# Substitutions in a minibinder against a TtsA-like protein

The target is a TtsA-like glycoside hydrolase family 108 domain-containing protein from Pseudomonadota.

Target sequence: MSKIFKTALQRVLKHEGGYVNDPRDTGGETNFGITKTTARSYGYTGSMKDIPMDVVERIYKAMFWDAMSCDNFHFAVGFQLFDAAVNHGLLNARRILQRAVSVKDDGVIGPVSLAAIRAQPIFSLINLFNSERIAFYTRIPNFNIYGKGWMNRMSENLRYVAEDMA

Starting binder sequence: MEEARRILERIVRGLPDEVLESQEKHAEKVLKDGPTEEEFENLLASLRLVSKHASEEDFEVLSATKDYSAFFEVFLEVVREERERRAQ

Co-folded model of the target and the binder:
């Protein structure tokens, strides 16, 4: 597992809660932000409470990092895509990226989307992406309750852009 | 809709009272105004951000919904049932 991915995962995992088990819901066990259902779908059949970190790494890499092709971008861009995918899901993260480059936001990153993405200087792409992501947060219900936390995450991500671009 | 209801019950059980109150008011307004695809997508995005007990597969099931009014009616019922349960 690459050091670059492990850095990205550490940033994301600090936002995720620990082990949770709701006794009212037989499928409700969660650890490191991974549900039992998700872990089973990736082949892990062991205890959720004791889920090994290497399993957590494999799941996050397969489910989000690789699914967003984050290795194909400069790390400053790749991390922002990864964080958005974890937080908003793959479809929304792809649509946010498409909006950032002013193409049809159908959630399918094809040749037209890729060309538009590649045409953007990295600094512009990151700022446009995070601008669209902030706008996305403001449209969803419960912003009045959770918005401070969501904006604190975006504030931290902007600091990461500075680190990753240095 | 039966599977969707079970997923929504699981999500709602994990939400704070303040969020449940907010979501009840929002769902009531959306139903009054006539649910749109945009409002449906915004609700799912909200649930994804606040849920601790739903998987990506669960959201795929929810996303397959075609009858937005029925979906919001079920969601409102689930929220109200959970709020009533907590008040006991």
């Amino acid at each position: 597992m690459s050091k670059i991915f492990k850095t990205a995962l550490q940033r994301v995992l600090k936002h995720e809660g620990g082990y949770v088990n709701d006794p009212r819901d037989t499928g409700g066990e969660t650890n490191f932000g991974i549900t039992k259902t998700t872990a089973r779908s990736y082949g892990y059949t062991g205890s959720m409470k004791d889920i090994p970190m290497d399993v957590v790494e494999r799941i996050y890499k397969a489910m989000f990092w690789d699914a967003m092709s984050c290795d194909n971008f400069h790390f400053a861009v790749g991390f922002q895509l990864f964080d958005a995918a974890v937080n908003h899901g793959l479809l929304n993260a792809r649509r946010i990226l498409q909006r950032a480059v002013s193409v049809k936001d159908d959630g399918v990153i094809g040749p037209v989307s890729l060309a538009a993405i590649r045409a953007q200087p990295i600094f512009s792409l990151i700022n446009l992406f995070n601008s669209e992501r902030i706008a996305f947060y403001t449209r969803i219900p419960n912003f009045n309750i959770y918005g401070k936390g969501w904006m604190n995450r975006m504030s931290e991500n902007l600091r990461y852009v500075a680190e990753d671009m240095a | 809709m039966e599977e969707a209801r079970r997923i929504l019950e699981r999500i709602v059980r994990g939400l704070p009272d303040e969020v449940l109150e907010s979501q009840e008011k929002h769902a009531e307004k959306v139903l009054k105004d006539g649910p749109t695809e945009e409002e449906f997508e915004n609700l799912l995005a909200s649930l994804r951000l606040v849920s601790k007990h739903a998987s990506e597969e669960d959201f795929e099931v929810l996303s397959a919904t075609k009858d937005y009014s029925a979906f919001f009616e079920v969601f409102l019922e689930v929220v109200r049932e959970e709020r009533e349960r907590r008040a006991q």

Every structure and every effect on binding described here comes from computation, not experiment.

## Trial 1

In the starting binder, Glu41 and Glu82 form salt bridges with target Arg95 and Arg24, respectively, while Leu49 nestles among target Asn87, Tyr137, Ile140 and Trp150. Do Glu41→Gln, Leu49→Phe and Glu82→Ile sacrifice binding strength?

Yes, predicted strength drops, so the starting design remains the running best. The salt bridges disappear, and Phe49 lies against target Tyr146 and Trp150. Lost charge pairing and a poorly fitting ring may both contribute.

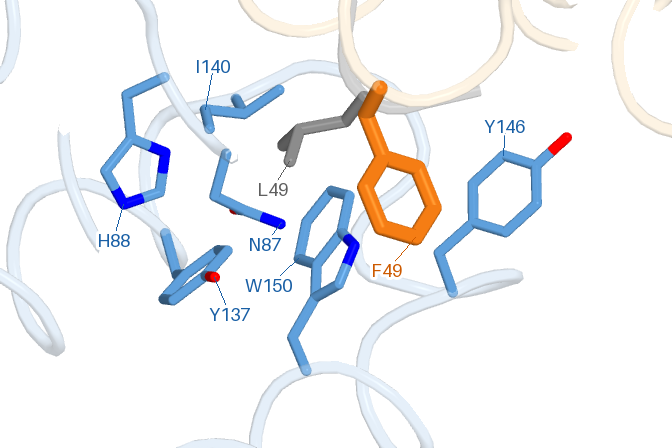
Leu49→Phe, with the old side chain gray, the new one orange, and target residues including Tyr146 and Trp150 blue. These views use one predicted model apiece and draw its polar contacts as dashes; a bond that most other predictions lack is treated as absent in the text.

## Trial 2

Binder Ala45 rests against target Phe136 and Ile140, a helical turn from where binder Leu49 meets target Tyr137 and Trp150. Would Ala45→Arg with Leu49→Ile be a step backward?

Yes, predicted binding worsens greatly, and the pair is dropped. The binder cannot be placed reliably, so crowding by the long arginine or the branched isoleucine is only a guess.

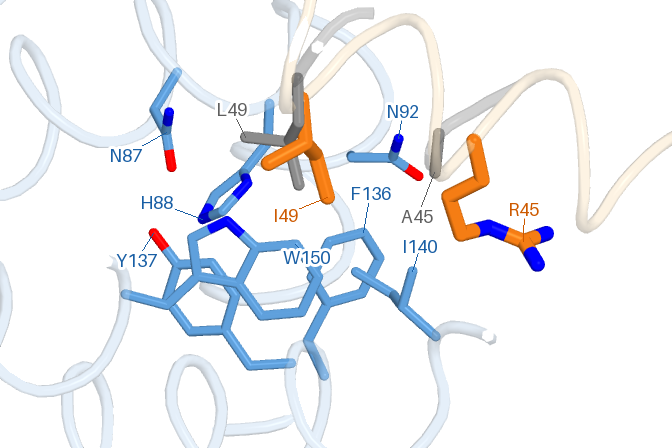
Leu49→Ile and Ala45→Arg with target Phe136, Tyr137, Ile140 and Trp150.

## Trial 3

Binder Glu18 touches target Ile145, while binder Arg48 lies along target His88 and Gly89, hydrogen bonding to the His88 backbone. Tighter or looser binding after Glu18→Pro and Arg48→Glu?

Much looser, by prediction, and neither is kept. No trustworthy arrangement emerges to explain why, though proline can disrupt a helix and glutamate cannot replace arginine as a hydrogen bond donor.

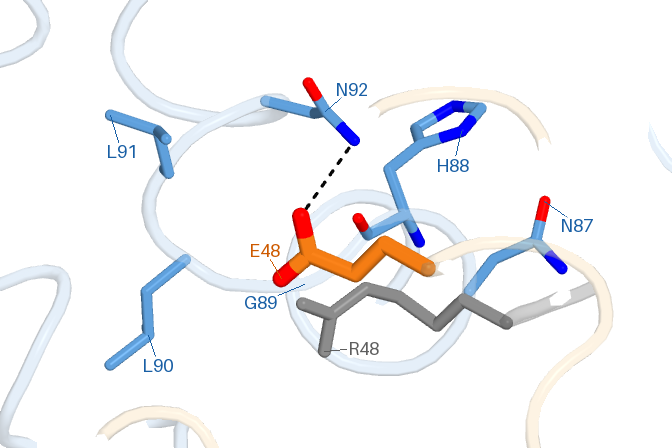
Arg48→Glu with target Asn87, His88 and Gly89.

## Trial 4

Binder Arg10 pairs with target Asp25, binder Arg13 hydrogen bonds to the backbone of target Arg24, and binder Leu49 occupies the pocket beside target Trp150. Do Arg10→Asp, Arg13→Phe and Leu49→Phe cost binding strength?

Yes, a great deal of predicted strength is lost, and the set is discarded. The complex is too uncertain to read, but the new aspartate might repel target Asp25.

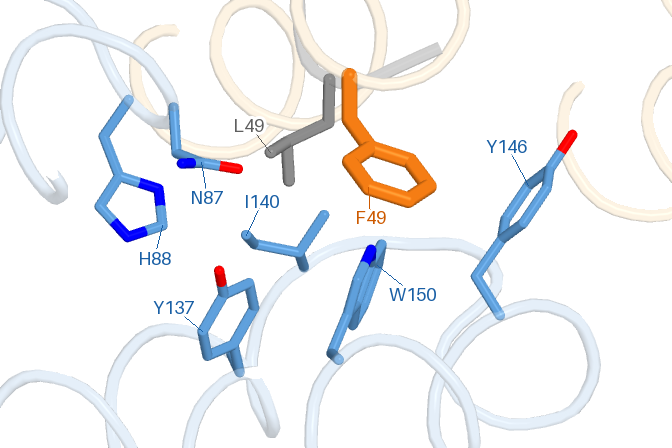
Leu49→Phe with target Asn87, Tyr137, Tyr146 and Trp150.

## Trial 5

Binder Ser22 hydrogen bonds to target Asn142, and binder Asn42 grazes target Arg139, Ile140 and Pro141. In a binder loop, His53 contacts target Val20 and the Gly28 backbone. Would Ser22→Asn, Asn42→Tyr and His53→Arg set this binder back?

No, they are a predicted step forward, and this variant becomes the running best. Asn22 hydrogen bonds to target Asn142 and Asn144 and touches Ile145. Tyr42 leans on target Arg139 and Ile140, and Arg53 forms a salt bridge with target Asp22. Longer side chains seem to close gaps with suitable chemistry, including a positive charge facing an acidic loop, but no single substitution can take the credit.

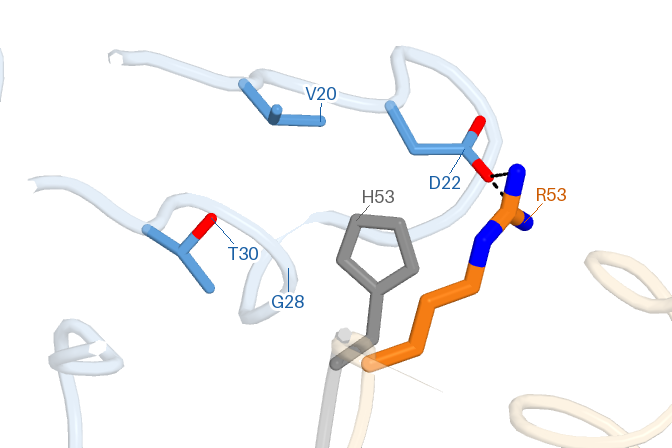
His53→Arg with target Val20, Asp22, Gly28 and Thr30.

## Trial 6

On the binder's third helix, Tyr42 covers target Arg139 and Ile140, Arg48 bonds to the backbone of target His88, and Val50 meets target Tyr146. Tighter or looser binding after Tyr42→Asp, Arg48→Val and Val50→Thr?

Looser, in the model, so the running best stands. Thr50 keeps its partner, but Asp42 hardly reaches the target, and Val48 touches target His88 without the hydrogen bond. The shorter side chains at 42 and 48 probably lack the reach, even with aspartate near the positive target Arg139.

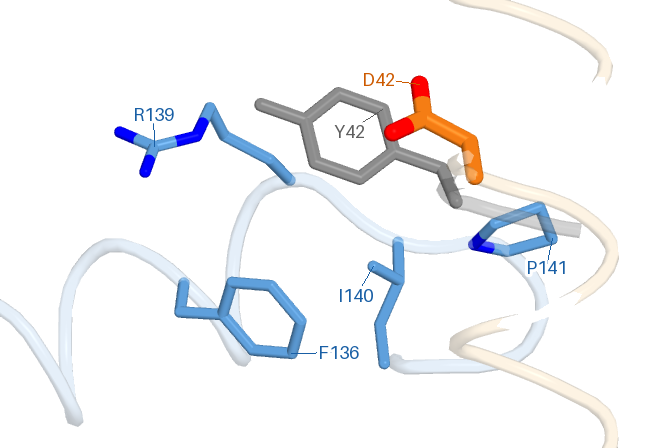
Tyr42→Asp with target Phe136, Arg139, Ile140 and Pro141.

## Trial 7

Binder Ser46 hydrogen bonds to target Asn142 and the Pro141 backbone, while binder Leu49 contacts target Asn87, His88, Tyr137, Ile140 and Trp150. Do Ser46→Ala and Leu49→Ile sacrifice binding strength?

Yes, computed strength falls sharply, and both are rejected. Ala46 still touches target Pro141 but has no hydroxyl for bonding, and Ile49 loses target His88 and Ile140. Conservative as they look, these changes may remove a polar anchor and spoil a close fit.

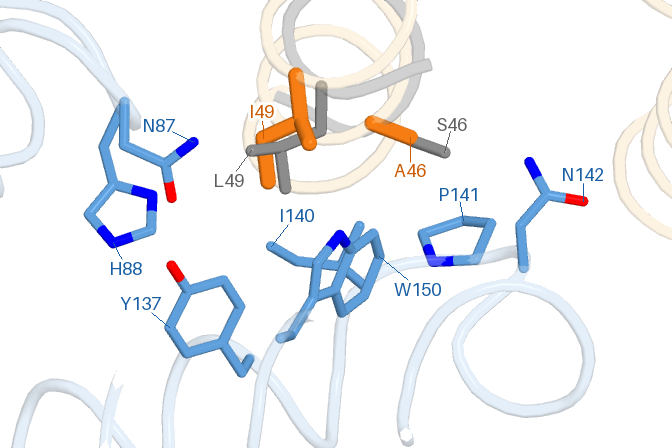
Leu49→Ile and Ser46→Ala with target Tyr137, Pro141, Asn142 and Trp150.

## Trial 8

Binder Pro16 brushes target Tyr146, binder Ala45 sits against target Phe136, and binder Arg53 pairs with target Asp22. Would Pro16→Gly, Ala45→Ser and Arg53→Gln be a step backward?

Yes, modelled binding is far weaker, and none is retained. Ser45 fits against target Phe136 and Ile140, but Gly16 makes no lasting contact and Gln53 only skims the target. The missing salt bridge is a plausible cause, perhaps compounded by glycine loosening a binder loop.

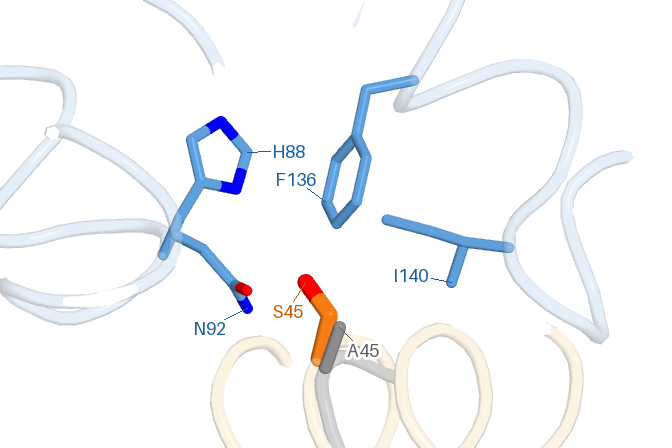
Ala45→Ser with target His88, Asn92, Phe136 and Ile140.

## Trial 9

Binder Gln23 hydrogen bonds to target Asn142, while Ser63, on the binder's fourth helix, has no consistent partner. Tighter or looser binding after Gln23→Phe and Ser63→Arg?

Tighter, by prediction, and both join the running best. Phe23 settles on target Pro141, and Arg63 reaches target Leu91. Binder Glu37 gains a salt bridge with target Arg95, and binder Arg48 bonds to the backbone of target Val86 and Asn87, although binder Ser46 loses its bond to target Asn142. Aromatic rings pack well on proline, so added packing may outweigh the lost contacts, but the substitutions' effects cannot be separated.

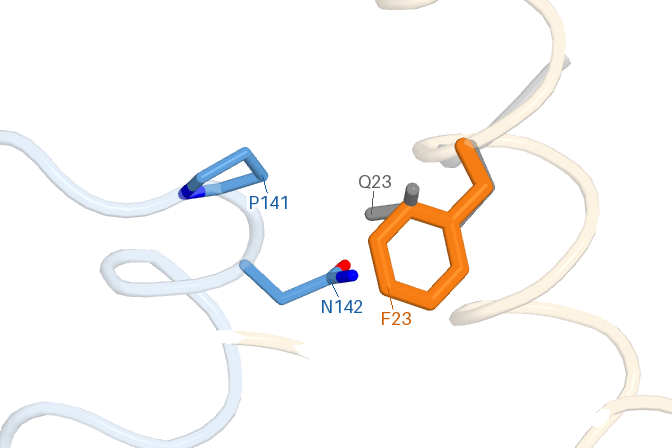
Gln23→Phe with target Pro141 and Asn142.

## Trial 10

Binder Glu41 lightly touches target Leu91, Asn92 and Arg95, and binder Glu57 hydrogen bonds to target Thr38 and Ser41. Do Glu41→Pro and Glu57→Gln give up binding strength?

Yes, the predicted loss is large, and the pair is set aside. With no dependable placement, contacts offer no explanation. Proline may distort the binder's third helix, which carries much of the interface.

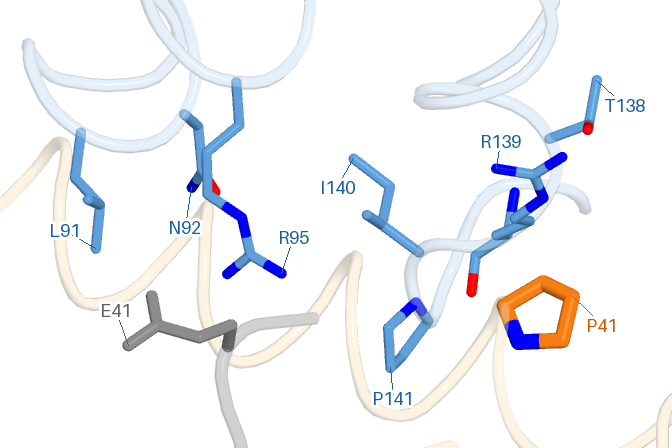
Glu41→Pro laid onto the earlier design's pose, with target Leu91, Asn92 and Arg95.

## Trial 11

Binder Phe23 rests on target Pro141, which binder Leu43 just grazes, and binder Glu37 pairs with target Arg95. Would Phe23→Leu, Glu37→Pro and Leu43→Gln be a setback?

Yes, expected binding worsens, leaving the running best unchanged. Leu23 shifts to target Asn142, Pro37 loses the salt bridge, and Gln43 stays marginal. Binder Arg48 also loses its bonds to target Val86 and Asn87, which may matter alongside the missing aromatic ring.

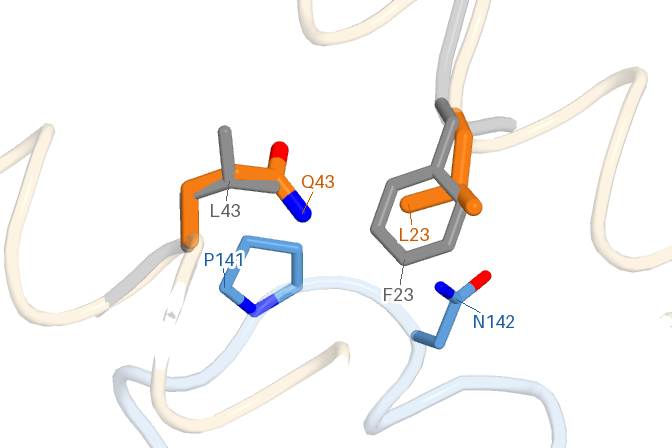
Phe23→Leu and Leu43→Gln with target Pro141 and Asn142.

## Trial 12

Binder Leu49 contacts target Asn87, Tyr137 and Trp150, and binder Val50 touches target Tyr146. Binder Arg53 pairs with target Asp22 and Asp25, close to the like-charged Arg24. Tighter or looser binding after Leu49→Phe, Val50→Ile and Arg53→Ala?

Far looser, as computed, so all are dropped. Ile50 adds contact with target Asn142, but Phe49 keeps only target Trp150, and Ala53 cannot form salt bridges. Weakening the pocket fit and the charge pairing together probably explains the loss.

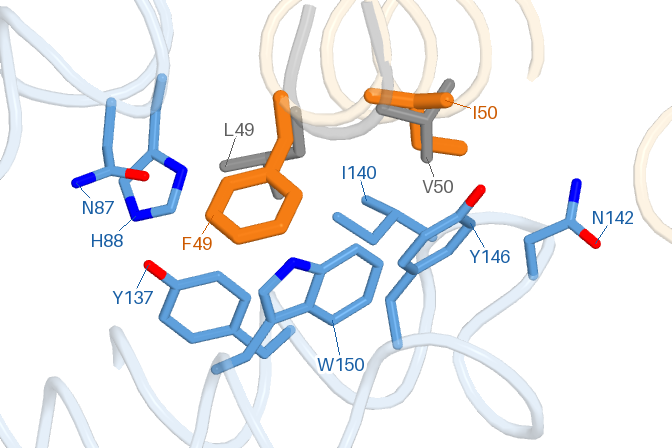
Leu49→Phe and Val50→Ile with target Asn142, Tyr146 and Trp150.

## Trial 13

Binder Glu37 forms a salt bridge with target Arg95, and binder Ala45 lies against target Phe136 and Ile140. Do Glu37→Gln and Ala45→Asn sacrifice binding strength?

No, predicted strength is roughly preserved, though without a gain neither is adopted. Gln37 loses the salt bridge, while Asn45 keeps alanine's contacts and hydrogen bonds to target His88 and the Asn87 backbone. Binder Glu38 also pairs with target Arg99. Gains and losses may cancel, or each may be small.

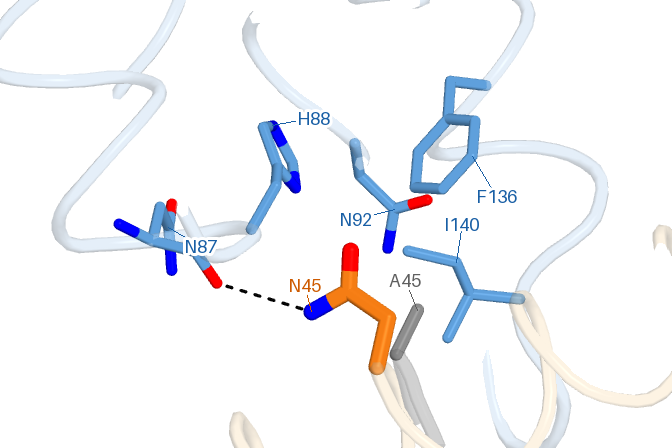
Ala45→Asn with target Asn87, His88, Phe136 and Ile140.

## Trial 14

Binder Leu49 sits among target Asn87, Tyr137 and Trp150, and binder Glu57 bonds to target Thr38 and Ser41. Would Leu49→Gln with Glu57→Pro be a step backward?

Yes, modelled binding weakens, and the running best holds. Gln49 hydrogen bonds to target Asn87 and Trp150 but leaves Tyr137, while Pro57 merely brushes target Thr38. The new bonds apparently fail to repay the lost hydrophobic packing and glutamate contacts.

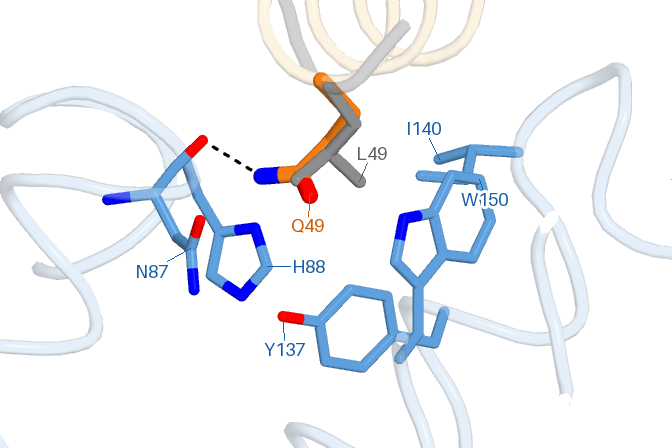
Leu49→Gln with target Asn87, Tyr137 and Trp150.

## Trial 15

Binder Tyr42 lies on target Phe136 and Arg139, and binder Leu49 fills the pocket at target Asn87, Tyr137 and Trp150. Tighter or looser binding after Tyr42→Met and Leu49→His?

Looser, the prediction says, and neither is carried forward. Both new residues keep those partners, and His49 adds hydrogen bonds to target His88 and the Asn87 backbone. The contacts do not explain the decline, though burying a polar ring may carry a cost.

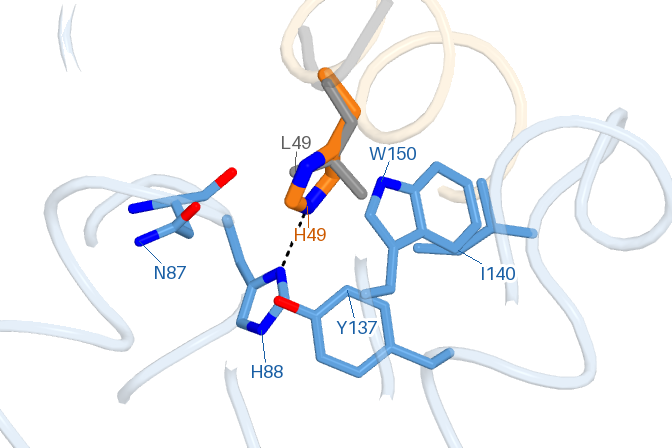
Leu49→His with target Asn87, His88, Tyr137 and Trp150.

## Trial 16

Binder Arg48 bonds to the backbone of target Val86 and Asn87, while its neighbor Leu49 touches target Asn87, Tyr137 and Trp150. Do Arg48→Ser and Leu49→Tyr cost binding strength?

Yes, predicted strength falls steeply, and the pair is discarded. Ser48 makes no stable contact. Tyr49 hydrogen bonds to target Trp150 and trades Asn87 and Tyr137 for Tyr146, much as phenylalanine does in trial 1. Serine is probably too short, and tyrosine too bulky.

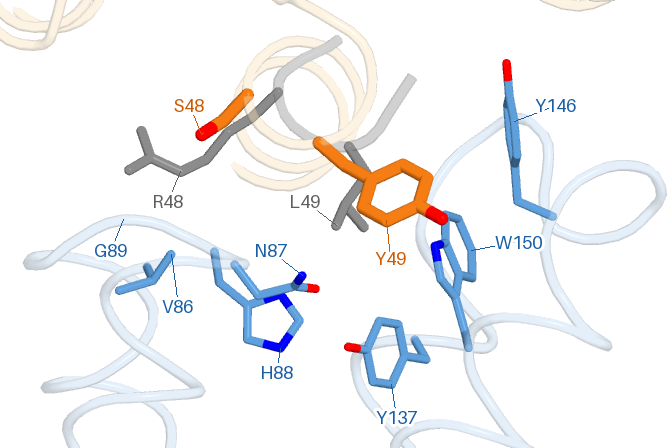
Leu49→Tyr and Arg48→Ser with target Val86, Asn87, Tyr146 and Trp150.

## Trial 17

Binder Asn22 hydrogen bonds to target Asn142 and Asn144, binder His26 touches target Pro141, and binder Ala45 meets target Phe136 and Ile140. Would Asn22→Phe, His26→Trp and Ala45→Lys be a step backward?

Yes, computed binding is much worse, and none is kept. Phe22 spreads over target Pro141, Asn142 and Ile145 without the hydrogen bonds, Trp26 stays on target Pro141, and Lys45 adds target Asn92. Binder Phe23 loses its hold on that proline, suggesting that the added bulk displaces useful contacts.

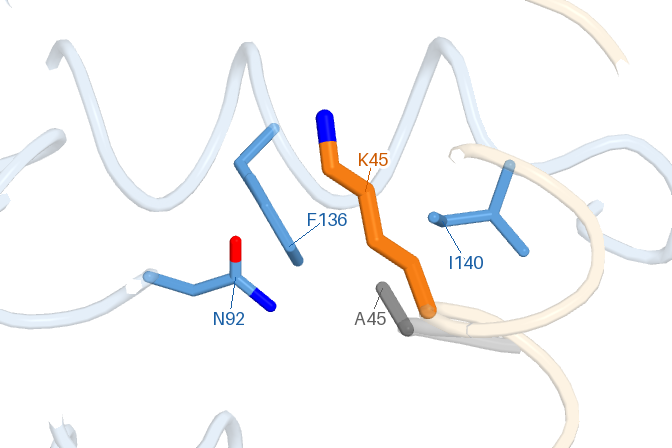
Ala45→Lys with target Asn92, Phe136 and Ile140.

## What this target wants from a binder

The best design overall comes from trial 9. It carries Ser22→Asn, Gln23→Phe, Asn42→Tyr, His53→Arg and Ser63→Arg, and is predicted to bind far better than the start, with a confidently modelled interface.

Final binder sequence: MEEARRILERIVRGLPDEVLENFEKHAEKVLKDGPTEEEFEYLLASLRLVSKRASEEDFEVLRATKDYSAFFEVFLEVVREERERRAQ

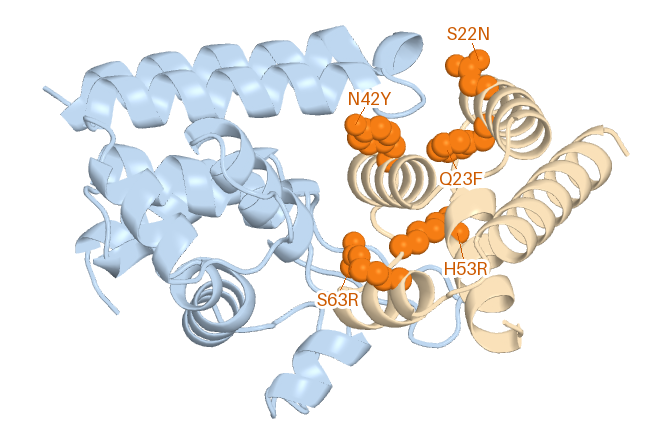
The final complex, with the target pale blue, the binder pale orange, and side chains that differ from the start as orange spheres.

Because substitutions always come in groups here, preferences at single positions are inferences. The predictions favor a core on the binder's third helix: leucine at 49 against target Tyr137 and Trp150, arginine at 48 reaching the target backbone around Asn87, and serine at 46 bonding to the backbone of target Pro141. Binder position 45 suits alanine and appears to tolerate asparagine.

Around that core, they favor aromatic rings at binder positions 23 and 42, facing target Pro141 and Arg139, respectively. They also favor an amide at 22 for target Asn142 and Asn144, a positive charge at 53 for target Asp22 and Asp25, glutamate at 57 for target Thr38 and Ser41, and a long side chain at 63 for target Leu91.

The predictions disfavor designs with aromatic, polar or beta-branched replacements for binder Leu49, shorter side chains at 48 or 53, long positive side chains at 45, or prolines in the contacting helices.